# Substitutions in a minibinder against holo-ACP synthase

The target is holo-ACP synthase from Pseudomonas aeruginosa, the enzyme that attaches the phosphopantetheine arm to acyl carrier protein.

Target sequence: MPESIIKGHGLDIVDVDEFATLFSGEKITFLSRYFTEKELSATPNDQRRFSRLAGRFAAKEATLKALMTAWGDGVSFTDVEILNHSTGAPWVRLHRKLDALAKDKGISEFHISISHTEKLAVASSIAISAS

Its site combines a largely hydrophobic helical surface (including F19, L22, F23, F30, R33, Y34 and F57), a strand (D12 to D15) and a loop (T69 to V75) that carries W71.

Starting design: MSSVEKLDKEFEEFMRKESEKYLKGSKTEEDFDKLEDKLAKKLRELLDKYGVSYSEFMLKLISFMIKVDKQ

In silico complex, binder last:
Amino acid sequence: MPESIIKGHGLDIVDVDEFATLFSGEKITFLSRYFTEKELSATPNDQRRFSRLAGRFAAKEATLKALMTAWGDGVSFTDVEILNHSTGAPWVRLHRKLDALAKDKGISEFHISISHTEKLAVASSIAISAS
Amino acid sequence: MSSVEKLDKEFEEFMRKESEKYLKGSKTEEDFDKLEDKLAKKLRELLDKYGVSYSEFMLKLISFMIKVDKQ
Repeated sequence: MPESIIKGHGLDIVDVDEFATLFSGEKITFLSRYFTEKELSATPNDQRRFSRLAGRFAAKEATLKALMTAWGDGVSFTDVEILNHSTGAPWVRLHRKLDALAKDKGISEFHISISHTEKLAVASSIAISAS
Repeated sequence: MSSVEKLDKEFEEFMRKESEKYLKGSKTEEDFDKLEDKLAKKLRELLDKYGVSYSEFMLKLISFMIKVDKQ
């Protein structure tokens, strides 16, 4: 029988007000450096947009931690894409170096949980191997 | 000085020195991307060196890049 093995785990917390302040006003254009167009278009443009984006940012960081890697040296936050199933559940698509790294580590999927309040966004990411 | 304070001081100095080089050069989008990548790599190295969690420092780096872009 195939067995799933946990290959890594990451957790991250993001201050929502601090995150929103970074991208307020004219600075909103900087969001595209850290989120794909698909991620940005999928996030409703309402008063909760920044708490949702902060949650996705936390999930990107948590996933990098689960991979035992980090931003920089050719790794971008757009290489960790946080998407949603039709059910609303989040899932991860990796690109470029991160996709190769996950494959080299035998990682087949990530299980992600995202939660947030008005003030904090939290995410966890568990890297799972196929047996 | 605490590990976080040492990291912060060392990172701030590195960001300042690298941004000065960028600002004196051609300032292309490629140069801006390379600056950010170099700063992110350095931050990773410093976080590992001092055993510090990196969540709040990522936002600090982004804030710095926004300031550099305005110059």

This 71-residue minibinder meets the site with helices 2 and 3. All structures and binding outcomes here are predicted, and none is measured. Each trial modifies the parent, meaning the best design so far, and is compared with it.

## 1. F32Y, M58L and I66V

This variant is predicted to bind far less tightly than the parent. In the parent, binder F32 rests against target F30 and R33, M58 against E61 and W71, and I66 against K27 and F30. The variant cannot be placed reliably on the target, and no single substitution can be blamed. The starting design remains the parent.

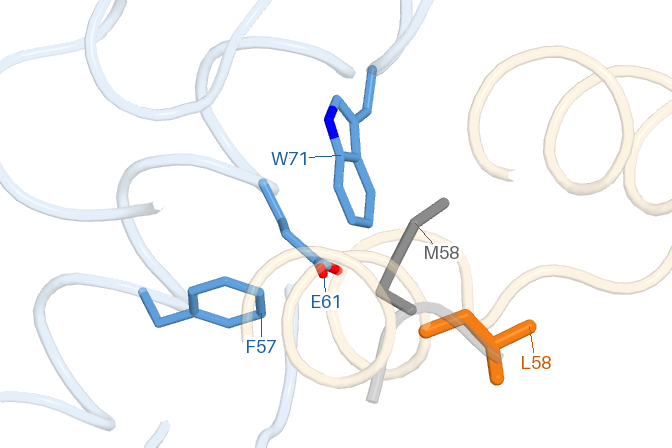
M58L overlaid on the parent's pose, with the old side chain gray, the new one orange, and target F57, E61 and W71 blue. Only one of the repeated predictions is pictured each time, with dashes for its possible hydrogen bonds; the text follows the consensus of the predictions, so the two can differ.

## 2. K41D, R44M and K70Q

These substitutions sharply reduce predicted affinity and are dropped. Binder K41 originally grazes target W71 to D73, R44 lies against A70, and K70 meets K27. No dependable binding mode emerges afterwards. Three positive charges disappear and an aspartate arrives near target D73, so electrostatics may contribute.

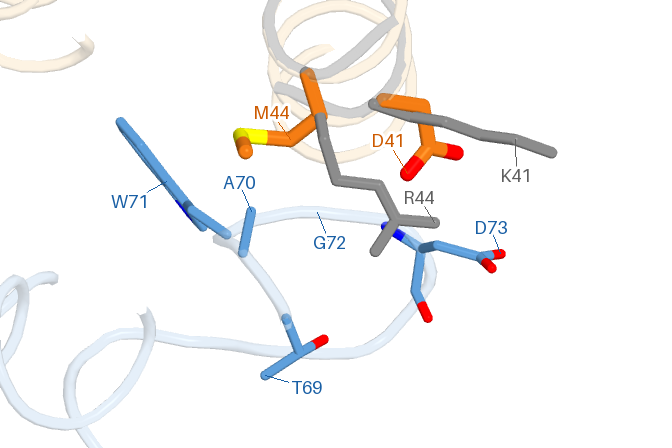
R44M and K41D overlaid on the parent's pose, beside target T69 to D73.

## 3. E36M

Once E36M is introduced, the modelled interaction weakens greatly. Binder E36, on helix 2, forms a salt bridge with target R33, hydrogen bonds to Y34, and lies against Y34 and W71. Methionine has similar reach but no carboxylate, and the variant's placement becomes uncertain. Those polar bonds probably anchor the helix, and E36 stays.

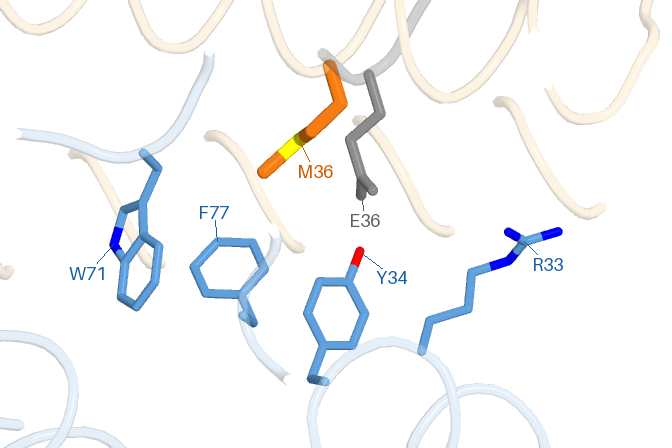
E36M with target R33, Y34, W71 and F77.

## 4. A40K, K41G and Y54M

The triple variant is expected to bind much more weakly than the parent and is set aside. Beforehand, binder A40 touches target W71, K41 skims the same loop, and Y54 meets K65. Afterwards the complex is too uncertain to interpret. Lysine may crowd W71 and glycine may loosen helix 2, but their effects are not separated.

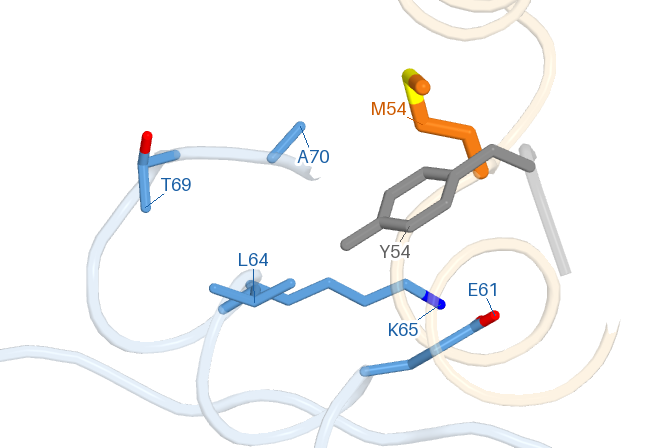
Y54M superimposed on the parent's pose, near target E61, L64 and K65.

## 5. E36L, S55P and L61Y

Together these substitutions cut computed affinity severely, and none is kept. In the parent, binder S55 brushes target D12, I13 and E61, while L61 contacts W71. The variant has no reliable pose. Losing the E36 carboxylate again is a plausible cause, although proline could also distort helix 3 and tyrosine adds bulk beside W71.

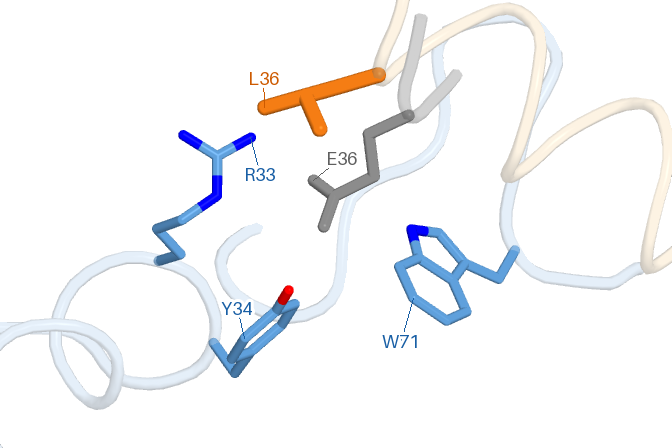
E36L placed on the parent's pose, with target R33, Y34 and W71.

## 6. K24E, L61Y and M65L

With these substitutions, the predicted interaction becomes far weaker, so the parent stands. Binder K24, on helix 1, has no persistent target contact, L61 leans on target W71, and M65 lightly touches F30 and Y34. The variant's position is unresolved. L61Y now appears in two large losses, which makes it suspect without isolating it.

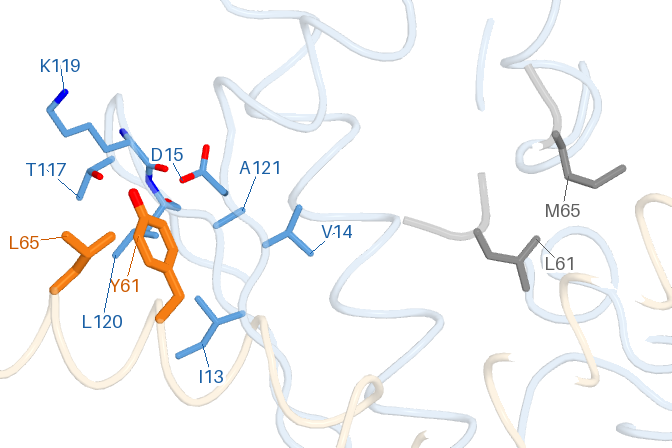
L61Y and M65L overlaid on the parent's pose, with target I13 to D15, T117 and K119 to A121.

## 7. S55H

The S55H variant is predicted to bind far less tightly than the parent. On helix 3, the small serine only grazes target D12, I13 and E61, whereas histidine presses against D12. Binder M58 gains target F77, but E36, L61 and I62 all lose W71. The ring seems to shift the binder away from that tryptophan, and serine is retained.

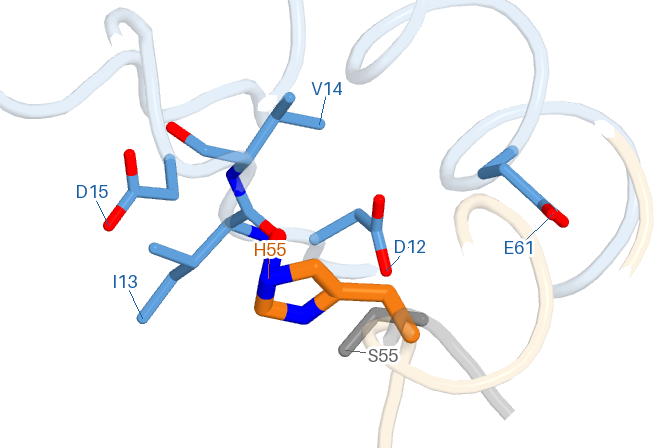
S55H beside target D12 to D15 and E61.

## 8. Y54A

The Y54A substitution enhances predicted affinity, and this variant becomes the parent. Tyrosine on binder helix 3 lies against target K65, while alanine makes no lasting contact. The lost contact does not explain the gain. Alanine's strong helix preference or its smaller size might help the helix settle.

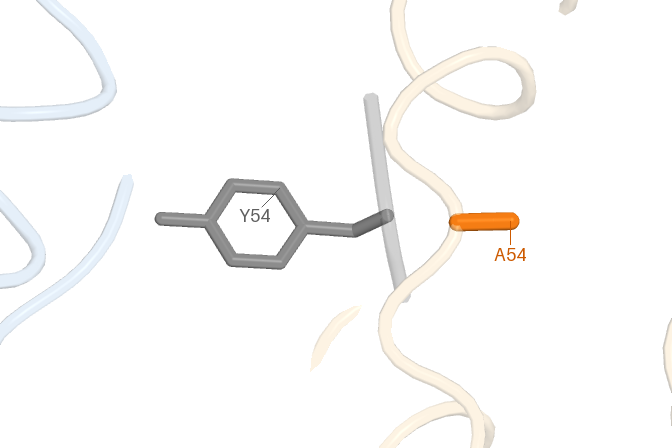
Y54A with the old binder laid onto the new pose and no target residue close enough to draw.

## 9. A54R, M58L and K70E

Once these substitutions are introduced, the modelled interaction strengthens, and all three pass into the new parent. Binder L58 keeps methionine's contacts with target E61 and W71 and adds F57. Position 54 still has no steady partner, and position 70 only skims target K27 before and after.

Branched leucine may fit the aromatic surface better, and glutamate may suit the nearby lysine, but neither is tested alone. M58L is also part of the large loss in trial 1, so a group's outcome need not describe each member.

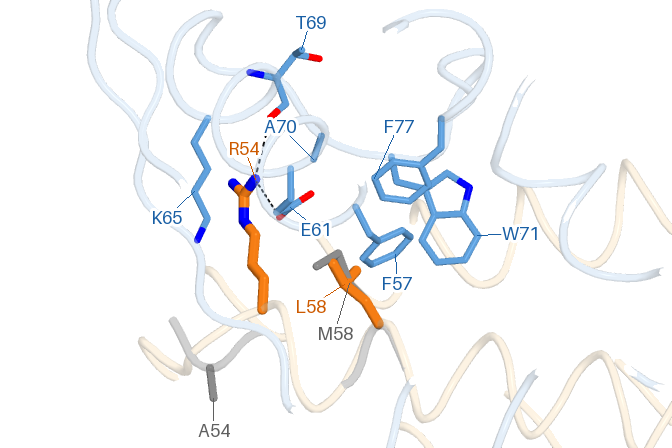
M58L and A54R with target F57, E61, K65 and W71.

## 10. A40Y

The A40Y variant is expected to bind less tightly than the parent. Alanine on helix 2 touches target W71, and tyrosine extends to G72 and F77 as well. Binder L59 gains target F57, and a close approach between the like charges of binder D37 and target D73 disappears. However, binder E36 loses its packing against Y34 and W71, a cost that apparently outweighs these gains. Alanine stays.

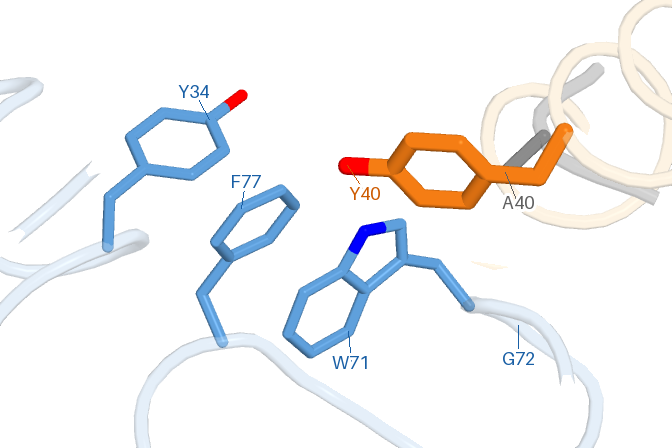
A40Y among target Y34, W71, G72 and F77.

## 11. K67E

The K67E substitution is roughly neutral for predicted affinity and is not adopted. Neither side chain at this helix 3 position holds a target contact, which probably explains why reversing the charge matters so little.

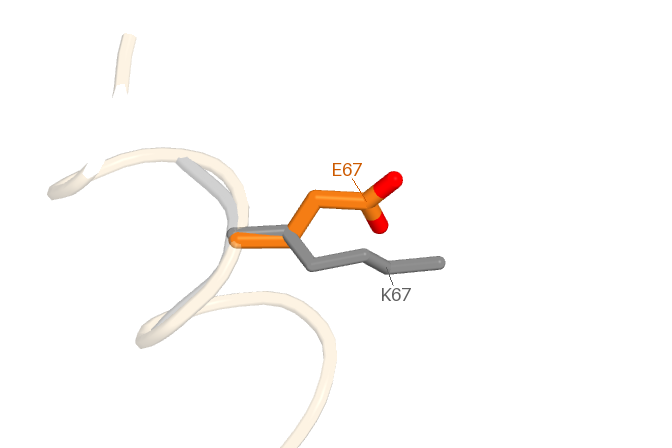
K67E, with no target residue near enough to show.

## 12. S55K

With S55K in place, the computed interaction weakens greatly, and the parent is unchanged. In this parent, binder S55 hydrogen bonds to the backbone of target I13. Lysine trades that bond for a salt bridge with D12 and packing against D12 and F57. Binder L58 gains target F77, but L59 loses F19 and I62 loses F23. As with histidine, a larger residue here appears to disturb hydrophobic packing elsewhere.

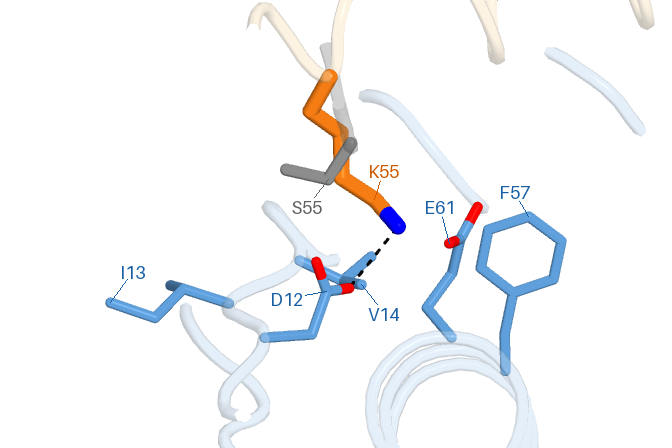
S55K with target D12, I13, F57 and E61.

## 13. A40Y, K41R and R44N

This variant is predicted to bind less tightly than the parent and is discarded. Binder Y40 again reaches target W71, G72 and F77. R41 adds a salt bridge to lysine's contact with target D73, and N44 exchanges packing against A70 for a hydrogen bond to the W71 backbone. Binder L59 gains F57, but E36 loses packing with Y34 and W71, as does D37 with D73. The new polar bonds evidently do not offset the disruption seen with A40Y alone.

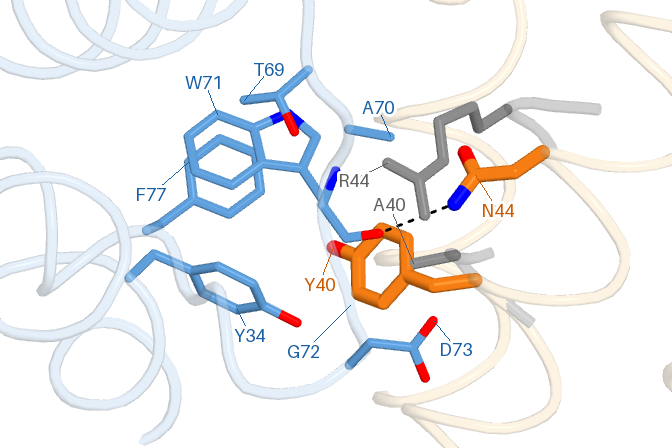
A40Y and R44N with target Y34, T69 to D73 and F77.

## 14. S26D, A40Y and K41R

These substitutions lower modelled affinity by a large margin and are not carried forward. Binder Y40 and R41 repeat their contacts from trial 13, with the same gain at L59 and losses at E36 and D37. Position 26, in a binder loop, has no stable target contact as serine or aspartate. The contacts do not explain why this drop is larger.

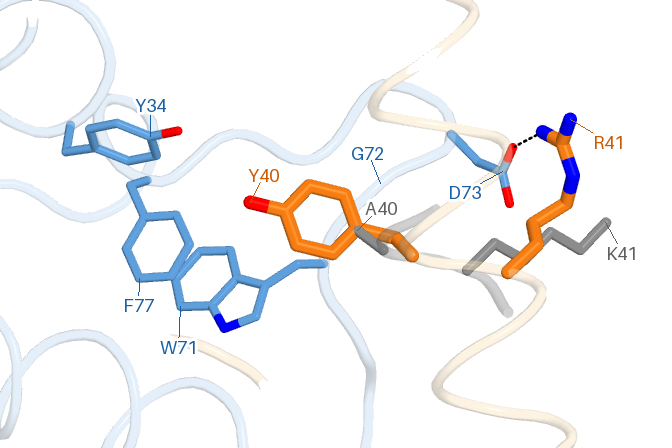
A40Y and K41R with target Y34, W71, G72, D73 and F77.

## 15. E20A

Once E20A is introduced, the predicted interaction stays about the same, and the parent is kept. Neither glutamate nor alanine at this helix 1 position steadily engages the target, consistent with little role in binding.

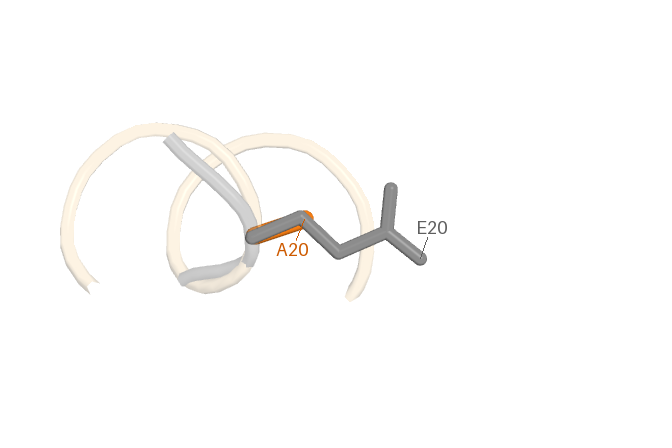
E20A, with no target residue close enough to draw.

## 16. R44V

The R44V variant is expected to bind far more weakly than the parent, so arginine stays. Binder R44 rests against target A70, and with valine no trustworthy pose is found. Valine is short and favors helices less, but the methionine and asparagine variants also lose ground. Arginine's reach and charge may therefore both matter, although those earlier trials include other substitutions.

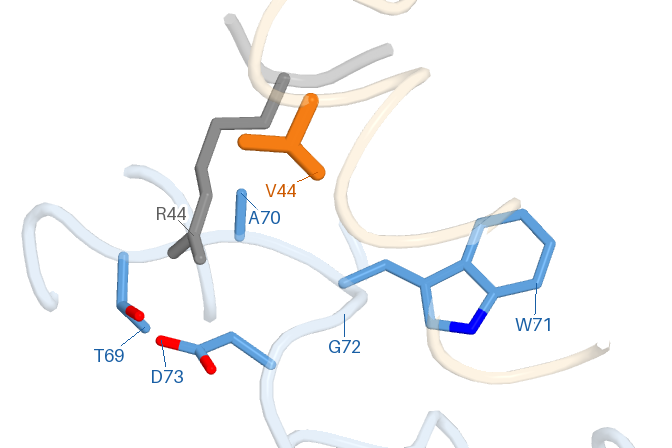
R44V overlaid on the parent's pose, beside target T69 to D73.

## Final design

The best design comes from trial 9 and differs from the start by Y54R (by way of alanine), M58L and K70E. It is predicted to bind far better than the starting design, with a confidently modelled interface.

Final sequence: MSSVEKLDKEFEEFMRKESEKYLKGSKTEEDFDKLEDKLAKKLRELLDKYGVSRSEFLLKLISFMIKVDEQ

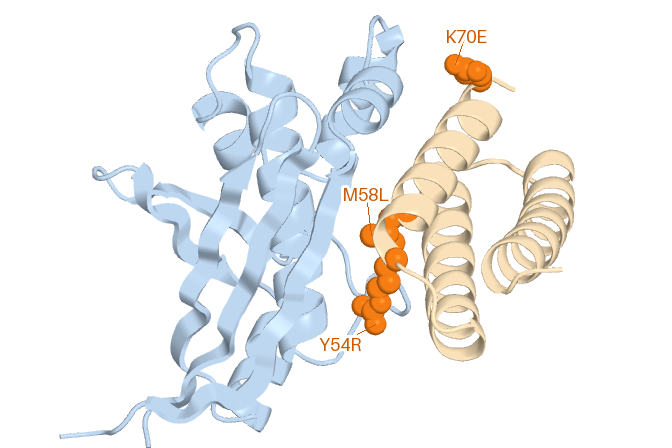
The whole final complex, with the target pale blue, the binder pale orange and side chains that differ from the start as orange spheres.

## What this target wants from a binder

The predictions favor aliphatic side chains on helix 3 against the target's aromatic surface. Binder L58, L61 and I62 gather around target W71, with L58 and I62 also reaching F57. Binder L59 covers F19 and L22, and I66 meets F30.

On helix 2, they favor glutamate at 36 for target R33 and Y34, small alanine at 40 beside W71, and arginine at 44 against A70. Binder F32 adds aromatic packing with target F30, D33 pairs with R33, and D37 hydrogen bonds to the loop backbone, though none of these three is tested alone.

Position 55 does best as a small serine, and position 54 needs no aromatic ring. Positions 20 and 67 tolerate the substitutions tried. The predictions argue against removing the E36 carboxylate, replacing R44, or adding bulk at 40 or 55, where new local contacts come at the expense of existing packing on the target's aromatic residues.